Scientist: The target is a peptidase C39-like domain-containing protein from Nocardioides.

Target sequence: MRWSTALETAPLRQPDQRSCGASVAVAAAALHHDGRPPVAGPELDRQVLLTHRRLTARTDLLGEAQWPWPRFWGTPPWALARHLTATSGVRHRVQVVRRSPARGVEPVRAALAAGLPAALYLGSATMPRHVVLALPPQVGDSTPDRWAVYDPAPGRVRHLGVDRWTSGTVDECAWPVPWAVVAPEVTTR

Starting binder: DEEVDFKEFKKIMKKVLKGDKYEKFLDDMKDNFGDGDFDDDDDDLPPMDKDQLLWFVYYAKAKFKAA

Structure prediction before any mutation:
């Protein structure tokens, strides 16, 4: 199922301004499960808000200790990586790319080529502010040079040029500066 | 590449957040560190790497500098 078409009909908006990372986590889990977006509505909103609490808690989804995070600060990428590892069974890694966005390109390309999503952190020049989910070609129209991303703010699919990401300014999103990628460790070939 | 433990994290954040900003940071962390004083030892937390520490620093500075 193509997420761009599905989300135009039933947008998957984050429930509040602090839950974009949790929305990404729920979307990634649904993609991993059957490739279909979650059903929009109050139950999804409750699931996202519960997931936000889990992502910021002292205990991860598998019961192991992690650094807690103030819930009002959003979702930290290390907690998201642990969560995505637990829900997919594939180890995820954080790469901070603020100094060199090009470093994140091959991990994301490798994830998408393997049929797996990757999370992208975006922000202002001074801090991360937002999280989006790059979609594999099976459910998005991503190519190696242009990523389709689920953006929880509008609840819809946007497209990001990899050249814009590499240049350090992604004008297709409200928060244009690349900060980090959270991507599965996949084997090439 | 060097890891930061709980005691070192507290020292760094106290240096970074001058004046009453460190106390405000403790208030923000209170609900997520349990009922005890933030300055109590918490040996259950894993060490954090330098990038994870910097992530805390970026948010703390932004949250306590904005009007």
């Amino acid at each position: 199922m193509r997420w761009s078409t599905a989300l135009e009909t039933a947008p998957l908006r984050q429930p509040d301004q602090r839950s974009c990372g949790a929305s990404v986590a729920v979307a990634a889990a649904a993609l991993h499960h059957d490739g279909r977006p979650p059903v929009a509505g109050p139950e999804l909103d409750r699931q996202v808000l519960l997931t936000h609490r889990r992502l910021t808690a002292r205990t991860d989804l598998l019961g192991e200790a992690q650094w807690p995070w103030p819930r009002f600060w959003g979702t930290p990428p290390w907690a998201l990586a642990r969560h995505l590892t637990a829900t997919s069974g594939v180890r995820h890694r954080v790469q901070v790319v603020r100094r060199s966005p090009a470093r994140g390109v091959e991990p994301v390309r490798a994830a998408l080529a393997a049929g797996l999503p990757a999370a992208l952190y975006l922000g202002s020049a001074t801090m991360p502010r937002h999280v989006v989910l790059a979609l594999p070609p099976q459910v998005g129209d991503s190519t190696p040079d242009r990523w389709a991303v689920y953006d929880p703010a509008p609840g819809r699919v946007r497209h990001l040029g990899v050249d814009r990401w590499t240049s350090g300014t992604v004008d297709e999103c409200a928060w244009p500066v690349p900060w980090a990628v959270v991507a599965p460790e996949v084997t090439t070939r | 590449d060097e890891e930061v433990d709980f005691k070192e994290f507290k020292k760094i954040m106290k240096k970074v957040l001058k004046g009453d900003k460190y106390e405000k940071f403790l208030d923000d962390m209170k609900d997520n560190f349990g009922d005890g004083d933030f300055d109590d030892d918490d040996d259950d937390l894993p060490p954090m790497d330098k990038d994870q520490l910097l992530w805390f620093v970026y948010y703390a500075k932004a949250k306590f500098k904005a009007a």

All structures and outcomes here are computed predictions, not measurements.

Take Met29Lys+Phe33Leu in the binder's second helix, where Met29 touches target Pro70 and Phe33 target Pro68. Good or bad idea?

Colleague: Bad idea; predicted binding drops sharply. Lys29 still meets Pro70, but Leu33 only grazes target Trp69, Pro70 and Arg71. A charge and a smaller side chain may together suit this nonpolar loop poorly.

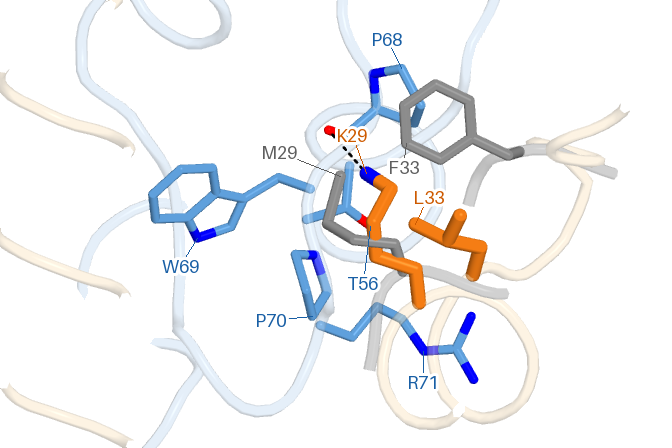
Met29Lys+Phe33Leu near target Pro68 and Pro70, with old side chains gray, new ones orange and target residues blue. Here and below, any dashes link polar atoms that lie close in one sampled model; a bond that most other predictions lack is treated as absent in the text.

Scientist: Evaluate Phe9Tyr+Ala62Met. Phe9, in the first helix, rests on target Trp67, and Ala62, in the third, on target Met127. Better, worse or equivalent?

Colleague: About equivalent in the prediction, so the starting design remains the template. Both keep their partners, suggesting room for larger side chains but little reward.

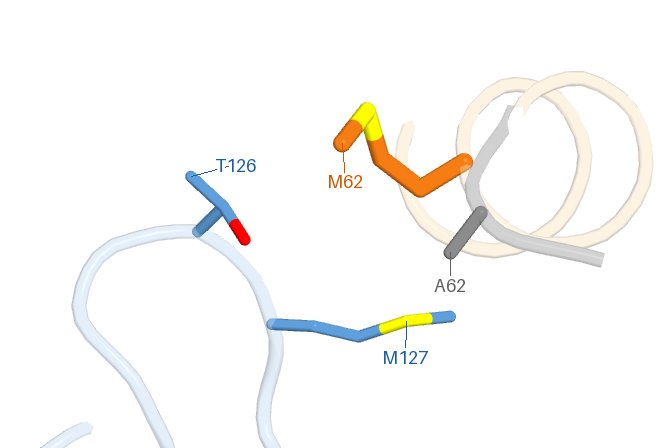
Ala62Met with target Thr126 and Met127.

Scientist: Met29 touches target Pro70, while third-helix Trp55 nestles among target residues including Pro77, Trp78, Val96, Tyr121, Pro128, Trp179 and Ala180. How does Met29Val+Trp55Val compare with the template?

Colleague: It is predicted to bind worse. Val29 adds target Pro68, but Val55 retains only Trp78. Valine is probably too small for that pocket.

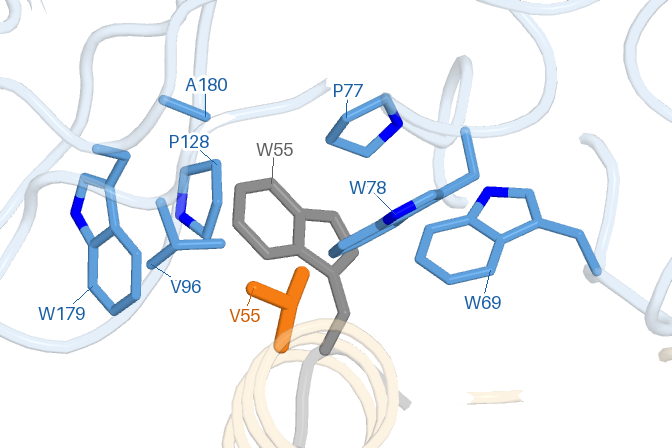
Trp55Val with target Trp78, Val96, Pro128 and Trp179.

Scientist: What is the impact of Met48Ile+Trp55Phe? Loop residue Met48 lies against target Trp67, and Trp55 fills that pocket.

Colleague: Predicted binding strength falls steeply. The candidate has no reliable placement on the target, so contacts cannot explain the loss or apportion it.

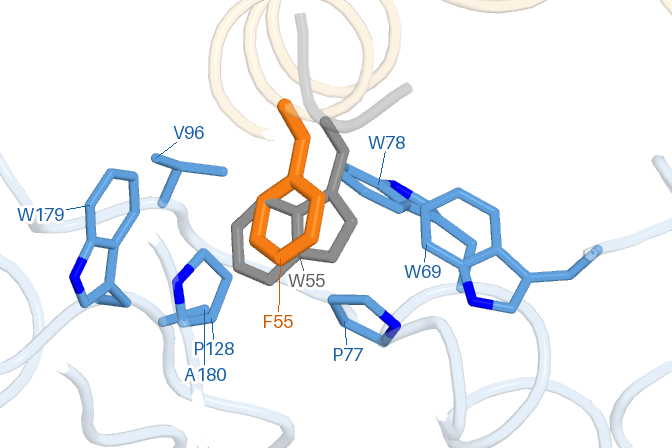
Trp55Phe with target Trp78, Val96, Pro128 and Trp179.

Scientist: Phe6, in the first helix, sits on target Trp67, which loop residue Pro47 merely brushes. Does Phe6Met+Pro47Lys hold on more tightly?

Colleague: Seemingly not; the modelled grip stays similar. Met6 still covers Trp67 and Lys47 remains peripheral. Methionine's greasy chain apparently can stand in for the ring.

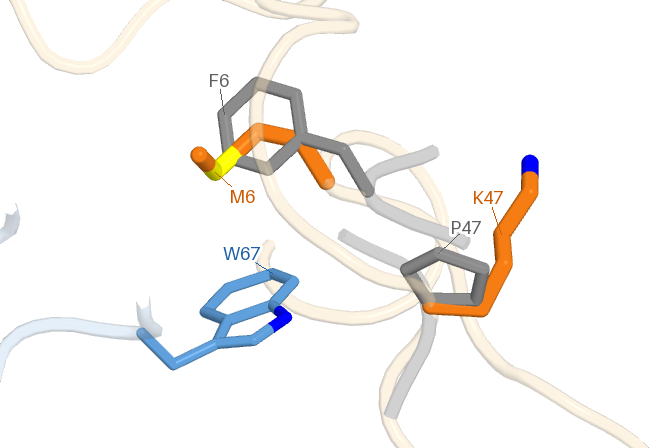
Phe6Met+Pro47Lys with target Trp67.

Scientist: Quick check on Met48Val+Tyr58Asp. Met48 contacts target Trp67, and third-helix Tyr58 target Trp179. Gain, loss or wash?

Colleague: A predicted gain, and this becomes the template. Val48 keeps Trp67, while Asp58 has no lasting contact. Binder Phe6 now reaches target Pro68, and binder Tyr59 hydrogen-bonds to target Trp73's backbone. The interface may settle more favorably, though neither mutation can be credited alone.

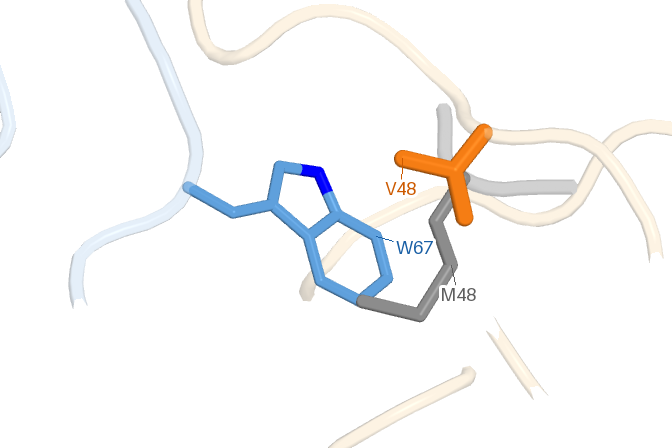
Met48Val with target Trp67.

Scientist: Val48 leans on target Trp67, and Trp55 still occupies its pocket. Is Val48Leu+Trp55Phe a good idea?

Colleague: Bad idea; computed affinity plunges. Leu48 keeps Trp67. Phe55 touches target Trp69, Pro77, Trp78 and Pro128 but loses Val96, Tyr121, Trp179 and Ala180. A single ring probably cannot span what tryptophan does.

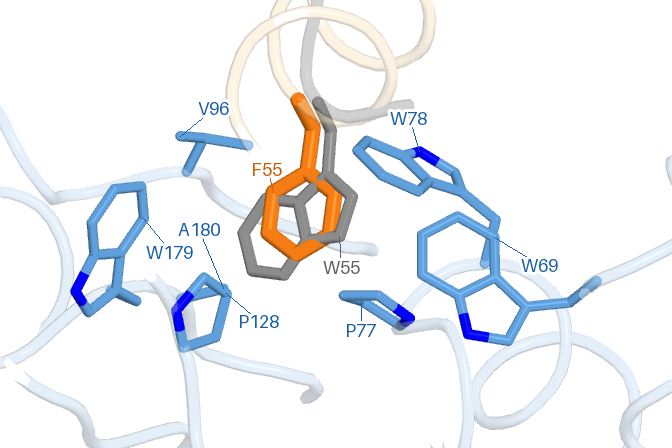
Trp55Phe with target Pro77, Trp78, Val96 and Trp179.

Scientist: Evaluate Phe9Ala+Pro46Glu. Phe9 covers target Trp67. Loop residue Pro46 lies along target Ala65 and Gln66, its backbone hydrogen-bonded to Trp67.

Colleague: A worse binder, by prediction. Ala9 still touches Trp67. Glu46 forms a salt bridge with target Arg82, but sits near the like-charged target Glu64 and gives up proline's contacts. That trade may be unfavorable, as may shrinking Phe9.

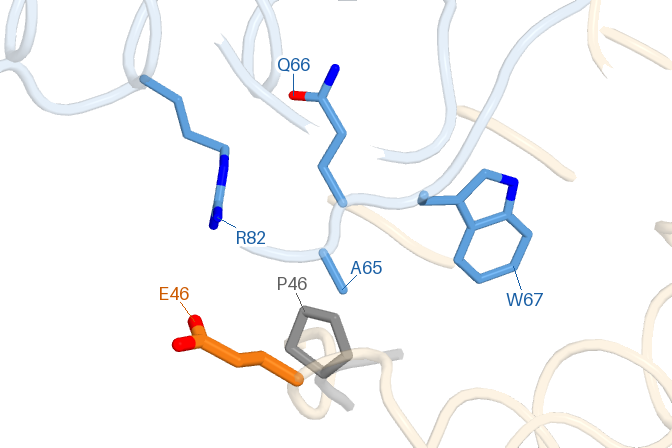
Pro46Glu with target Ala65, Gln66, Trp67 and Arg82.

Scientist: Third-helix Tyr59 contacts target Trp69, Trp73, Met127 and Pro128, and hydrogen-bonds to Trp73's backbone. How does Tyr59Phe compare?

Colleague: It is expected to bind comparably, and the template stays. Phe59 loses the hydrogen bond but keeps the packing, so the ring seems to matter more than the hydroxyl.

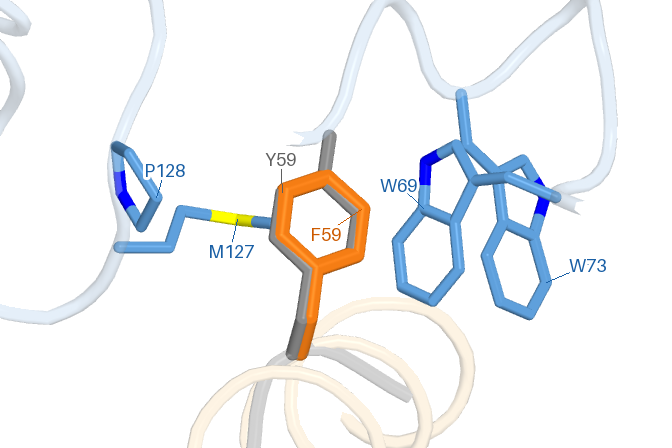
Tyr59Phe with target Trp69, Trp73, Met127 and Pro128.

Scientist: Second-helix Asn32 touches target Pro70 and Arg71, and third-helix Gln52 target Trp78. What does Asn32Ala+Gln52Asn do?

Colleague: Predicted binding strength decreases. Ala32 meets target Pro68, Trp69 and Pro70, and Asn52 keeps Trp78. Binder Phe6 and Met29 both lose Pro68, so the shorter side chains may shift the fit along this loop.

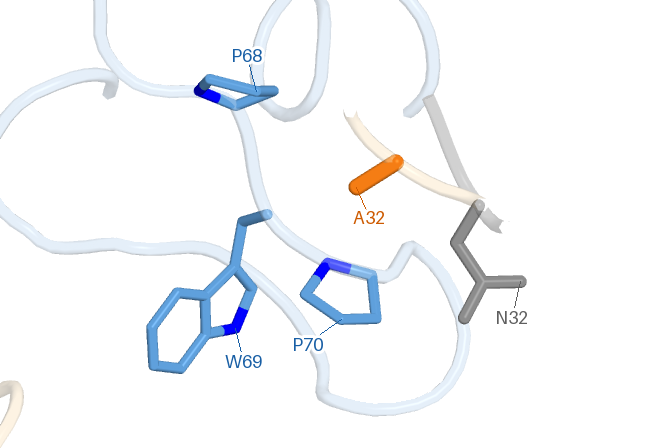
Asn32Ala with target Pro68, Trp69 and Pro70.

Scientist: Phe6 spans target Trp67 and Pro68, and Tyr59 sits among target Trp69, Trp73, Met127 and Pro128. Does Phe6Met+Tyr59Arg grip more tightly?

Colleague: Seemingly not; the modelled grip loosens greatly. Met6 keeps only Trp67, and Arg59 only Trp69 and Met127. Since Met6 was tolerated in an earlier pairing, the likelier cause is a charged chain replacing a ring in nonpolar surroundings.

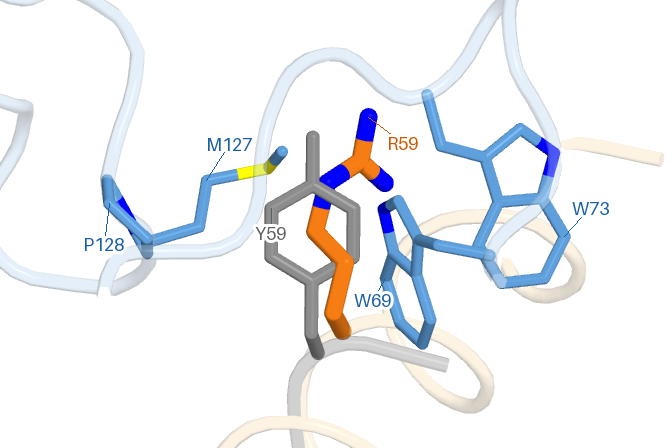
Tyr59Arg with target Trp69, Trp73, Met127 and Pro128.

Scientist: Phe6 and Phe33 both contact target Pro68, and Phe6 also Trp67. Phe6Ala+Phe33Leu: gain, loss or wash?

Colleague: A predicted loss. Leu33 holds Pro68, but Ala6 reaches only Trp67, and binder Asp28 loses its hydrogen bond to target Trp73. Alanine may cover too little of the loop.

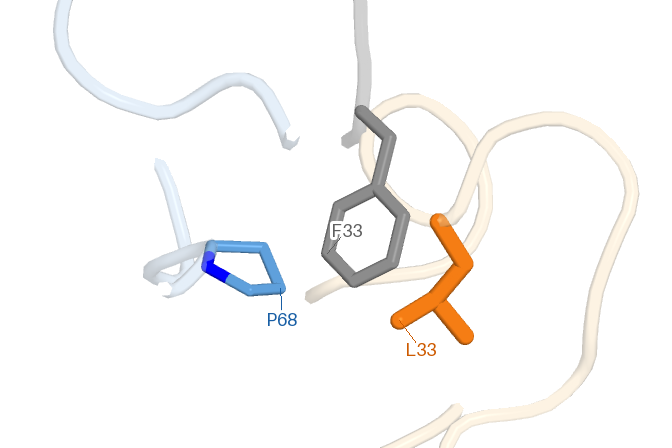
Phe33Leu with target Pro68.

Scientist: Val4, near the binder's N-terminus, skims target Trp67, and Phe9 presses against it. Val4Ile+Phe9Trp: good or bad idea?

Colleague: Bad idea; predicted binding drops. Ile4 and Trp9 touch Trp67 much as their predecessors do, so the contacts leave this unexplained.

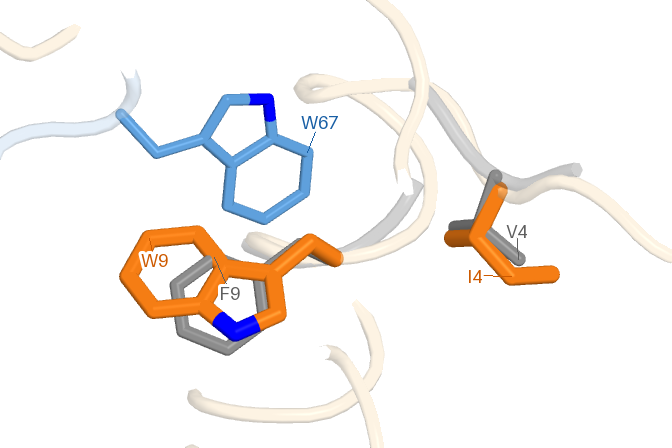
Val4Ile+Phe9Trp with target Trp67.

Scientist: Evaluate Phe33Leu+Lys63Tyr. Phe33 rests on target Pro68, and third-helix Lys63 on target Trp73.

Colleague: A better binder in the prediction, and the new template. Leu33 now meets target Arg58, while Tyr63 lies against Trp73. An aromatic ring plausibly suits that tryptophan better than lysine does, though the mutations come as a pair.

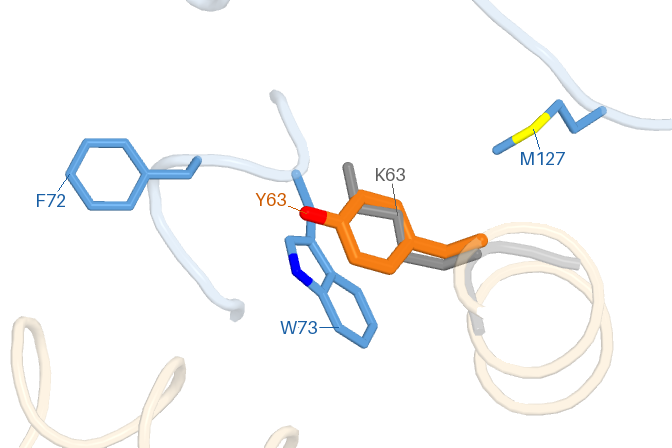
Lys63Tyr with target Phe72, Trp73 and Met127.

Scientist: Leu33 touches target Arg58, and Val48 target Trp67. How does restoring the original residues with Leu33Phe+Val48Met compare?

Colleague: It is predicted to bind worse. Phe33 contacts Arg58 and Pro68, and Met48 keeps Trp67, but binder Phe6 loses Pro68 and binder Asp41 loses its backbone hydrogen bond to Arg58. At least one of the more compact residues apparently helps.

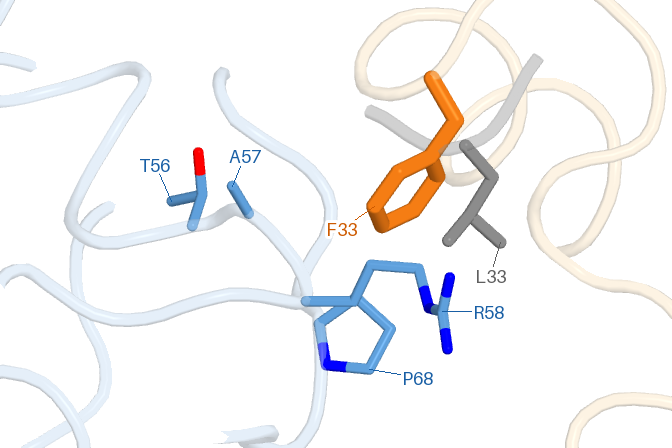
Leu33Phe with target Arg58 and Pro68.

Scientist: Third-helix Phe56 contacts target Trp67, Trp69 and Pro76. What is the impact of Phe56Tyr?

Colleague: Predicted binding strength increases, making this the template. Tyr56 keeps those partners and adds target Trp78. The improvement belongs to this mutation alone, probably because the hydroxyl extends its reach among the tryptophans.

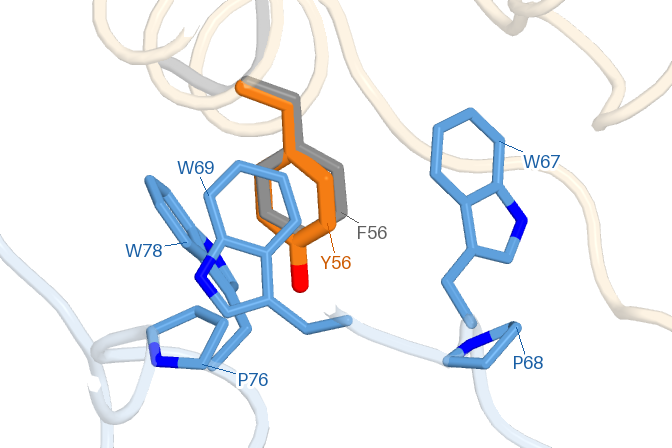
Phe56Tyr with target Trp67, Trp69, Pro76 and Trp78.

Scientist: Tyr59 packs against target Trp69, Trp73, Met127 and Pro128, and Ala62 also touches Met127. Does Tyr59Phe+Ala62Gly hold on more tightly?

Colleague: Seemingly not; the modelled grip is far weaker. Phe59 keeps the packing without the hydrogen bond to Trp73, Gly62 scarcely reaches Met127, and binder Trp55 loses target Val96. Tyr59Phe alone was neutral on an earlier template, so suspicion falls on glycine, which removes a methyl group and tends to destabilize helices.

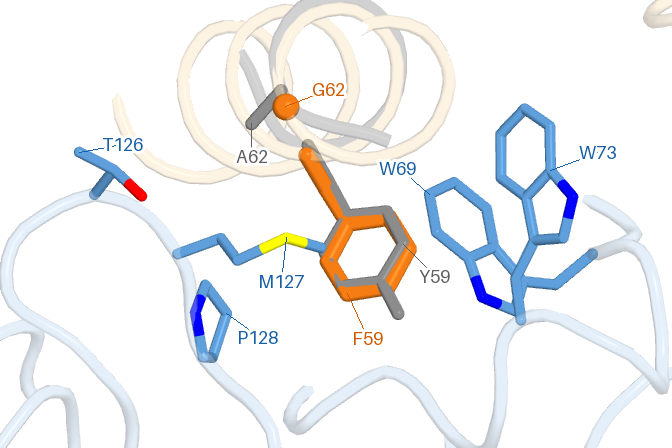
Tyr59Phe+Ala62Gly with target Trp73, Met127 and Pro128.

Scientist: Loop residue Asp49 has no persistent target contact, while Tyr56 touches target Trp67, Trp69, Pro76 and Trp78. Asp49Thr+Tyr56Ala: gain, loss or wash?

Colleague: A large predicted loss, with no dependable bound arrangement to inspect. Removing the ring from that tryptophan cluster is the likelier cause, though Thr49 may contribute.

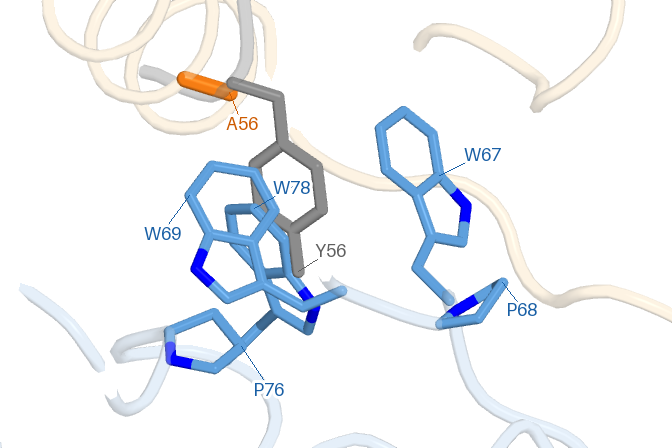
Tyr56Ala with target Trp67, Trp69, Pro76 and Trp78.

Scientist: Which design comes out best?

Colleague: The one carrying Phe33Leu+Met48Val+Phe56Tyr+Tyr58Asp+Lys63Tyr. It is predicted to bind far better than the start, with a confidently modelled interface.

Final binder: DEEVDFKEFKKIMKKVLKGDKYEKFLDDMKDNLGDGDFDDDDDDLPPVDKDQLLWYVDYAKAYFKAA

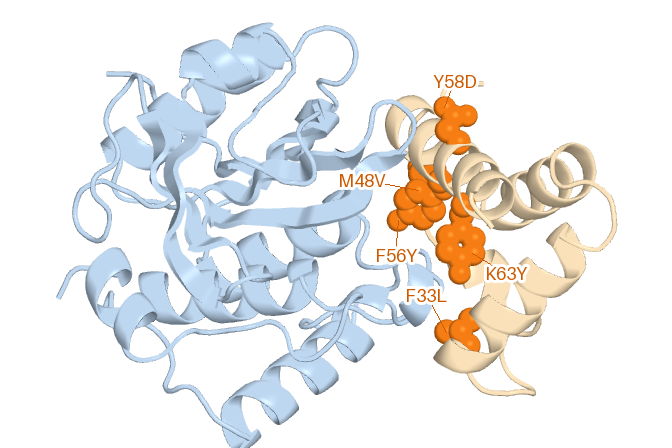
The final complex, with the target pale blue, the binder pale orange and side chains that differ from the start as orange spheres.

Scientist: So what does this target want from a binder?

Colleague: The predictions favor an aromatic third helix against the target's tryptophan- and proline-rich surface. On the binder, that means tryptophan at 55 to fill the pocket, tyrosine at 56 to reach target Trp78, a ring at 59, and probably tyrosine at 63 against target Trp73.

Around the target's loop from Ala65 to Arg71, they favor keeping binder Phe6, Phe9, Met29, Asn32 and Pro46, with methionine tolerated at 6 and tyrosine at 9. Leu33 and Val48 suit the best combination, although Leu33 also appears in losing pairs, and position 58 need not touch the target.

They argue against shrinking 55 or 56, placing charges at 29, 46 or 59, and using glycine at 62, with the caution that each of those warnings comes from paired mutations.